User: The target is an OB-fold nucleic acid binding domain-containing protein from Trueperella.

Target sequence: MTRRRELVGTVRSITYPGAGLVHRVLVRLDTDDGPLTLHFMSRTTLECVDIGTKIRVAGALTRHRGVPTMFNPSLEVTNDDD

Starting nanobody, numbered sequentially: QVQLVESGGSLVQPGGSLRLSCAASGRTDDDYGLGWFRQAPGKEREFVAAINWIFGTTNYADSAKGRFTLSRDNTKNTVYLQMNSLKPDDTAVYYCAAIESPKLSRREERYDYWGQGTQVTVSS

Folding the sequences together gives this model.
């Protein structure tokens, strides 16, 4: 059934993995539909993504601990007004 | 690593149209977009247009807006640049390039892989 969704939001926080921990970057995104959590597995960094960056993501929307969540979504950083 | 091959360059008259193709073999999930640049004799290479593979988002240089259109073929890993209303100033070698950044860029140094170029000549 699902549930691939495309959402746009602004990055509220980014949590990078600590030394010796599982490689995963956690991003919390503020969208018009509420907060969305993104897990980027097997990564330690995200290029061009900082707090306040507006991004478009696409992936399977699920829930993790009651919060809407995507694992390894496709990502695009949206351009400025140009 | 992605390999890029341009085709479609030709001699056309002013006001004519031409479609360039860029075939991208070996593309991976790290290849976010594809851009077109051009270099006229005696000039620096300049940005023409770029497209995101996944979302289809496009970005056009001012000189291309309204005349050039990017599209992609999902099944052939190919991007097309449709060029209409061609002018002598459009004469150049056109290059396609692949970017591994999730943000499209007009800056050529942000592009990681480049094709060999295809010559477009607009002349009476």
């Amino acid at each position: 059934m699902t549930r691939r969704r495309e959402l746009v939001g602004t990055v509220r926080s980014i949590t990078y993995p600590g030394a010796g921990l599982v490689h995963r970057v956690l991003v919390r995104l503020d969208t018009d539909d509420g907060p969305l959590t993104l897990h980027f597995m097997s990564r330690t960094t995200l290029e061009c993504v900082d707090i306040g960056t507006k991004i478009r993501v696409a992936g399977a929307l699920t829930r993790h601990r009651g919060v809407p969540t995507m694992f390894n979504p496709s990502l695009e950083v949206t351009n400025d007004d140009d | 690593q992605v390999q890029l091959v341009e085709s479609g360059g030709s001699l056309v008259q002013p006001g004519g149209s031409l479609r360039l193709s860029c075939a991208a073999s070996g593309r991976t999930d790290d290849d976010y977009g594809l851009g077109w640049f051009r270099q006229a004799p005696g000039k620096e290479r300049e940005f023409v247009a770029a497209i995101n593979w996944i979302f289809g988002t496009t970005n056009y240089a001012d000189s291309a807006k309204g005349r050039f259109t990017l599209s992609r073929d999902n099944t052939k890993n190919t991007v097309y640049l449709q060029m209409n209303s061609l002018k002598p100033d459009d004469t150049a070698v056109y290059y396609c390039a692949a970017i591994e950044s999730p943000k499209l860029s007009r800056r050529e140094e942000r592009y990681d892989y480049w094709g060999q170029g295809t010559q477009v000549t607009v002349s009476s």

Expert: All structures and binding effects discussed here are computational predictions rather than laboratory measurements.

User: In round 1, is the nanobody variant F55H/R110G predicted to be affinity-enhancing, affinity-reducing or neutral?

Expert: Affinity-reducing, by a large predicted margin. In the starting design, F55 in CDR2 lies against target strand residues E6, R56, V57, A58, S74, L75 and E76, while R110 in CDR3 only grazes the target's E47 and C48. The variant has no reliable pose. Smaller, more polar histidine may cover the strands poorly, though R110G could contribute. The starting design remains the reference.

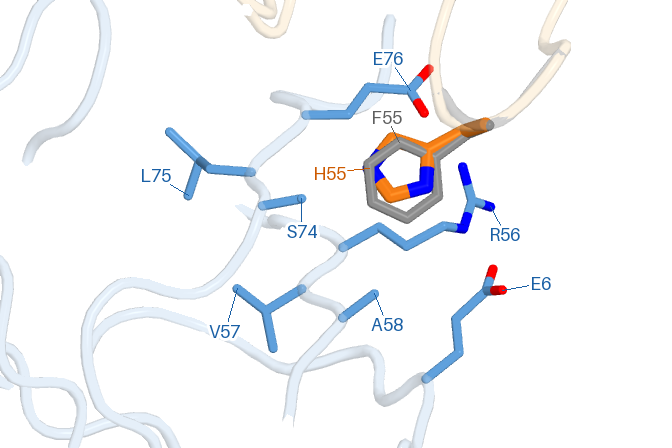
F55H overlaid on the reference pose near target R56, A58 and L75, with the old side chain gray, the new one orange and target residues blue. The close-ups each come from a single predicted structure, whose polar contacts are dashed; only those that persist from model to model count as bonds in the text.

User: Does F55H/N59G compromise binding relative to the reference?

Expert: Yes, severely in the prediction, with no dependable pose. N59 in CDR2 only brushes target D82. Both rounds share F55H, which points to the lost phenylalanine without isolating it.

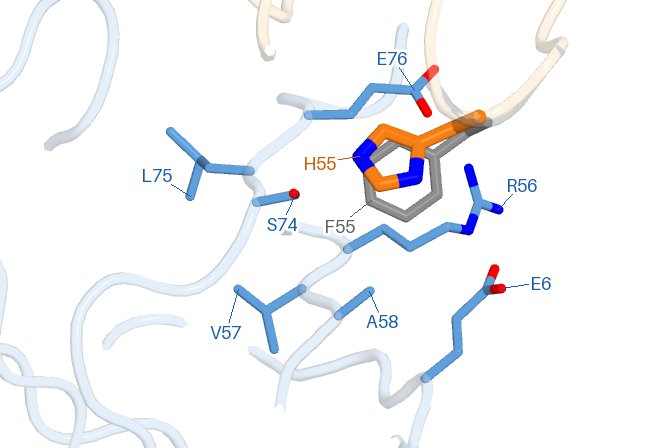
F55H laid onto the reference pose beside target E6, R56 and E76.

User: True or false: relative to the reference, Y32H/L104I would favor binding.

Expert: True, the prediction improves, and this becomes the reference. Position 32 in CDR1 skims target L75 as either tyrosine or histidine. Position 104 in CDR3 trades a faint contact with target N79 for one with E76. Such small shifts don't explain the gain.

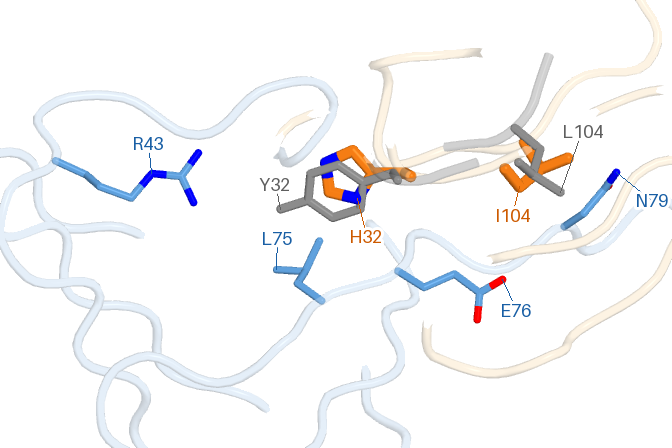
Y32H and L104I with target R43, L75, E76 and N79.

User: True or false: T57Q/S101L strengthens binding.

Expert: False; predicted binding gets much weaker, so the reference stays. T57 in CDR2 hydrogen-bonds to target E76, and S101 in CDR3 lightly touches target E47 and C48. The variant cannot be placed reliably. Glutamine's longer reach may not suit a bond made by threonine's short side chain.

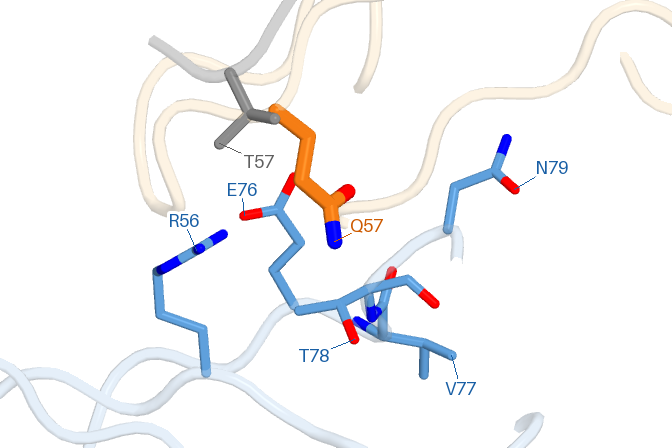
T57Q overlaid on the reference pose near target R56 and E76.

User: How would you classify N52S/S101L/S105I in round 5?

Expert: As affinity-enhancing in the prediction, and all three mutations carry forward. In CDR2, N52 rests against target E76, whereas S52 hydrogen-bonds to it. L101 turns serine's glancing contact with target E47 and C48 into real packing, as suits a larger nonpolar side chain. Position 105 has no consistent contact either way. The binder's H32 also now packs against E76 and hydrogen-bonds to it.

The credit can't be divided, but L101 is tolerated here, making T57Q the likelier problem in round 4.

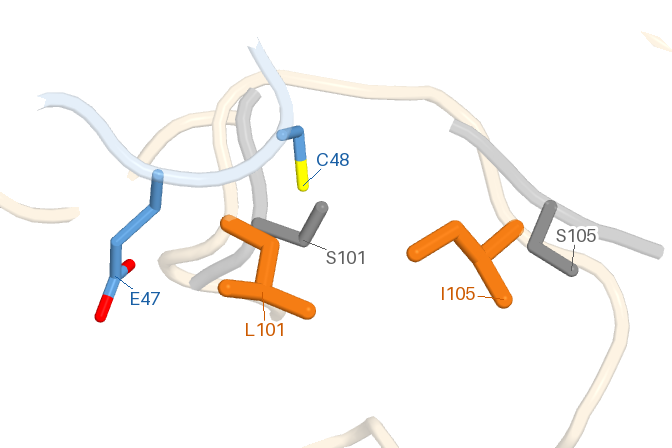
S101L and S105I with target E47 and C48.

User: Does I54V/E108S compromise binding?

Expert: No, it's a predicted improvement and the new reference. I54 in CDR2 only grazes target S74, while the shorter V54 settles against it. Position 108 in CDR3 makes no lasting contact before or after. Valine may fit more snugly, or removing a negative charge may help near this acidic surface.

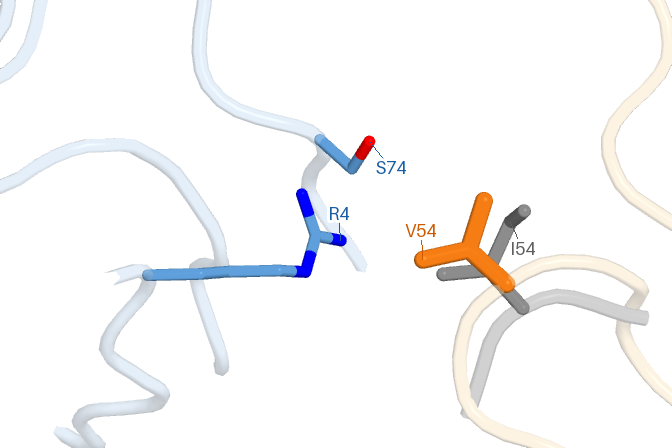
I54V with target R4 and S74.

User: True or false: H32Y/F55I would favor binding.

Expert: False; it is predicted to disfavor binding strongly, and the reference holds. The mutations replace H32, now bonded to target E76, and the F55 ring spread over the target's strands. No trustworthy pose emerges. Isoleucine is hydrophobic but branched, so a flat face may matter, although restoring tyrosine could also hurt.

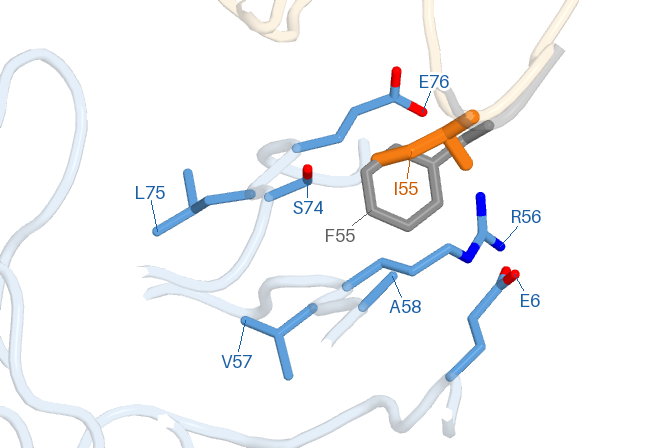
F55I laid onto the reference pose near target R56, A58 and L75.

User: True or false: S52L/V54P/P102R strengthens binding.

Expert: False; modelled binding is far weaker, with no credible pose, and the mutations are dropped. In the reference, P102 in CDR3 sits against target E47, C48 and L75 and shares a backbone hydrogen bond with V77. Arginine may lose the loop shape that proline enforces. Leucine also cannot reproduce S52's bond to target E76, and proline at 54 could distort CDR2 beside target S74.

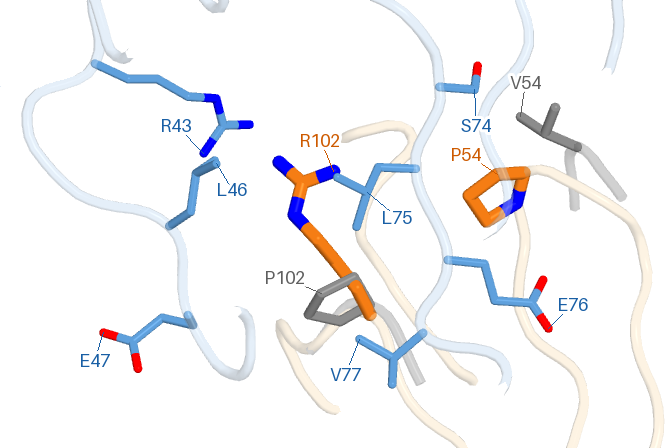
P102R and V54P with target E47, S74, L75 and V77.

User: Is H32N/V54G/L101F affinity-enhancing, affinity-reducing or neutral?

Expert: Strongly affinity-reducing by prediction, leaving the reference unchanged. The variant's pose is uncertain, so any explanation is inference. Asparagine may miss histidine's bond to target E76, glycine has no side chain to lay against S74, and phenylalanine may fit E47 and C48 less well than leucine.

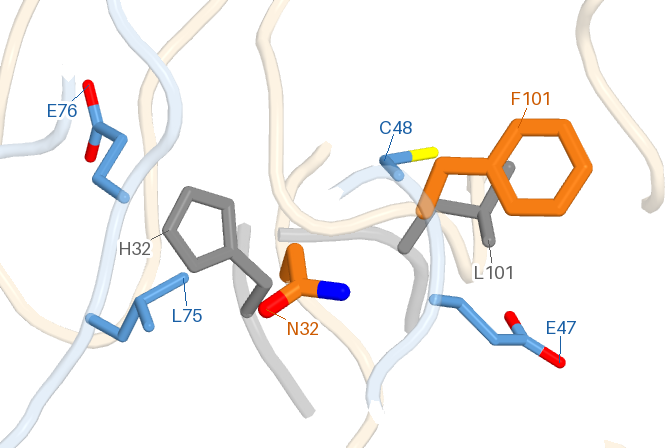
L101F and H32N with target E47, C48, L75 and E76.

User: Does L101N/P102Q/I104F compromise binding in round 10?

Expert: Yes, heavily in the prediction, and it is set aside without a reliable pose. In the reference, L101 and P102 cover target E47 and C48, while the backbones of P102 and I104 bond to target V77 and N79. Polar replacements may weaken the packing, and changing three nearby residues could displace the backbone.

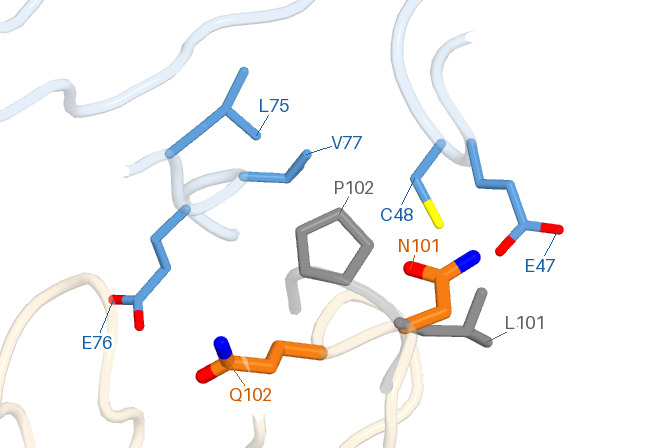
P102Q and L101N overlaid on the reference pose near target E47, C48 and V77.

User: True or false: H32Y/T57N/P102Y would favor binding.

Expert: False; it is expected to disfavor binding greatly, so nothing carries forward. In the reference, H32 bonds to target E76, T57 to both R56 and E76, and P102 to the V77 backbone. The variant has no dependable pose. Bulky tyrosines may crowd the site, and asparagine may not match threonine's bonding geometry.

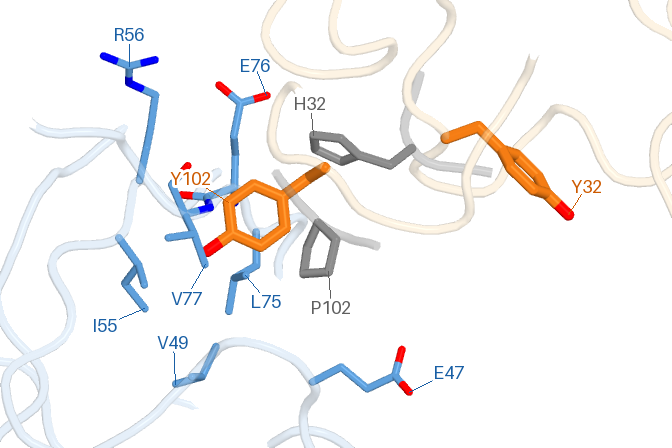
P102Y and H32Y laid onto the reference pose near target E47, L75, E76 and V77.

User: True or false: V54I/F55W strengthens binding.

Expert: False; predicted binding gets much weaker, and the reference stands. Yet W55 touches the same target residues as F55, and the binder's K103 gains a hydrogen bond to the backbone of target D81. I54 returns to merely grazing target S74. These contacts don't account for so large a drop. Since earlier references tolerate I54, tryptophan's bulk is the likelier cause.

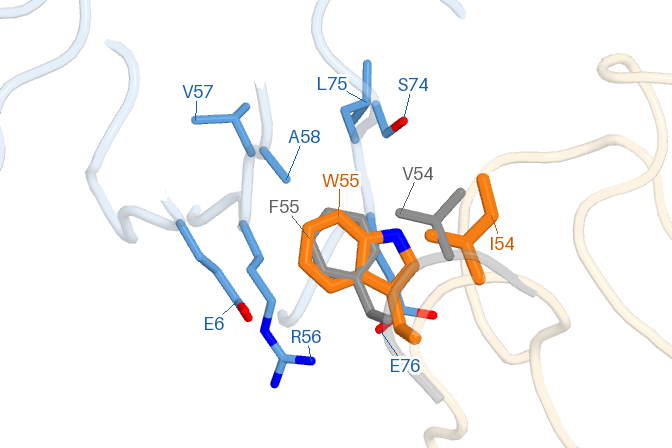
F55W and V54I with target R56, A58, S74 and L75.

User: How would you classify V54S/F55Y/T57N?

Expert: As sharply affinity-reducing in the prediction, with no convincing pose, so it isn't kept. Serine offers target S74 less nonpolar surface than valine, tyrosine adds a hydroxyl that the strand patch may not accommodate, and asparagine may lose T57's bonds to target R56 and E76. Any of these could be responsible.

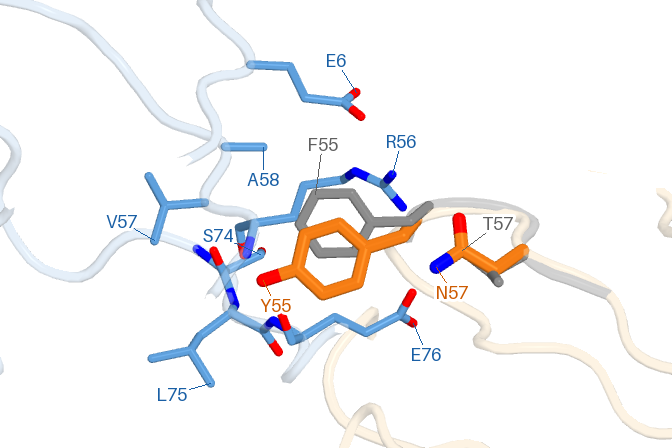
F55Y and T57N overlaid on the reference pose near target E6, R56 and E76.

User: Does V54L/L101S compromise binding?

Expert: Yes, the predicted loss is large, and the reference stays. No reliable pose is found. Serine at 101 makes only slight contact with target E47 and C48 in earlier designs, so it probably gives up leucine's packing. Leucine at 54 may also sit less well against target S74 than compact valine.

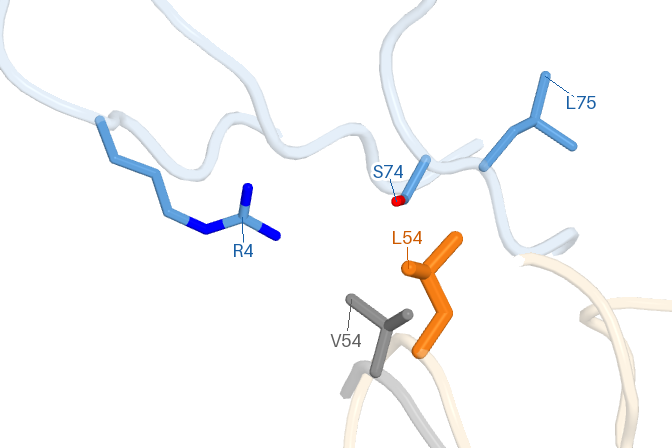
V54L laid onto the reference pose near target R4, S74 and L75.

User: True or false: V54Y/L101N would favor binding.

Expert: False; it is computed to disfavor binding strongly and is discarded. Y54 keeps valine's contact with target S74 and reaches A58, but N101 only brushes target E47 and C48. The binder's P102 exchanges packing against C48 for V77, and H32 loses both its bond and its packing with target E76. The binder seems to shift, gaining contacts at the expense of more useful ones.

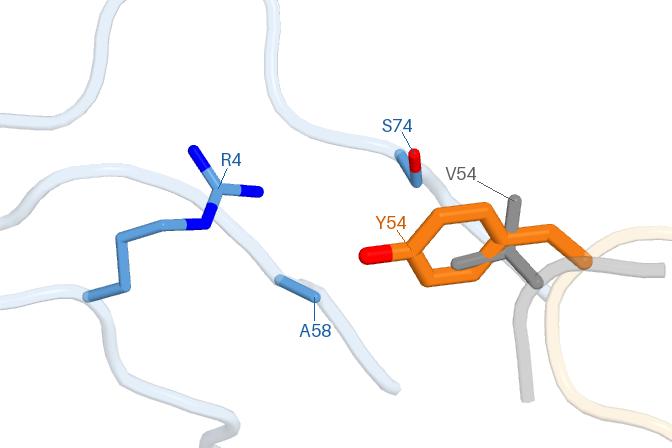
V54Y with target R4, A58 and S74.

User: True or false: F55R/P102K strengthens binding.

Expert: False; modelled binding gets far weaker, with no trustworthy pose, and the reference remains. Long, charged side chains replace the ring on the target's strands and the proline beside target V77. Despite nearby target glutamates, positive charge apparently cannot make up for lost shape and packing.

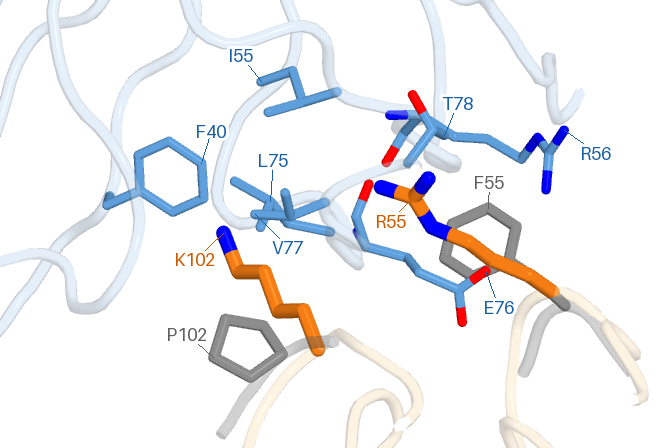
F55R and P102K overlaid on the reference pose near target R56, L75, E76 and V77.

User: Which design is best overall?

Expert: The round 6 design, carrying Y32H/N52S/I54V/S101L/L104I/S105I/E108S. It is predicted to bind far better than the start, though its modelled interface is only moderately certain.

Final sequence: QVQLVESGGSLVQPGGSLRLSCAASGRTDDDHGLGWFRQAPGKEREFVAAISWVFGTTNYADSAKGRFTLSRDNTKNTVYLQMNSLKPDDTAVYYCAAIELPKIIRRSERYDYWGQGTQVTVSS

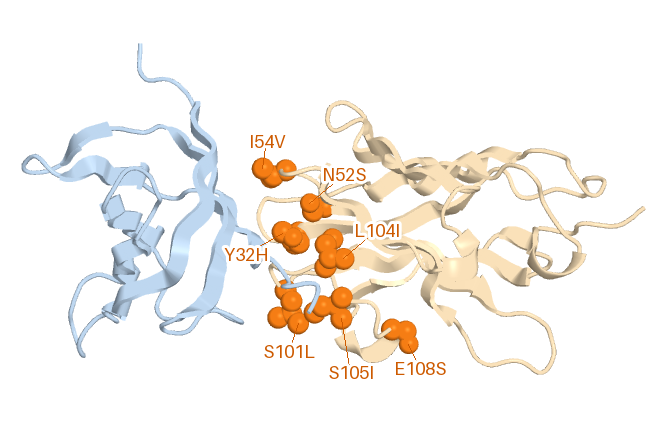
The final complex, with the target pale blue, the binder pale orange and side chains that differ from the start as orange spheres.

User: What does this target want from a binder?

Expert: The predictions favor phenylalanine at binder position 55, across the strand patch around target R56, A58 and L75, with compact valine at 54 against target S74. They favor hydrogen-bonding side chains around target E76, supplied by H32, S52 and T57, the last also reaching target R56. In CDR3, they favor leucine at 101 and proline at 102 against target E47 and C48. The binder's K103 rests on target V77, and the backbones of P102 and I104 bond to target V77 and N79.

The predictions argue against replacing F55, even with another aromatic, and against replacing T57 or P102, enlarging V54 or making L101 polar. Every round combines mutations, so these preferences for individual positions remain inferences.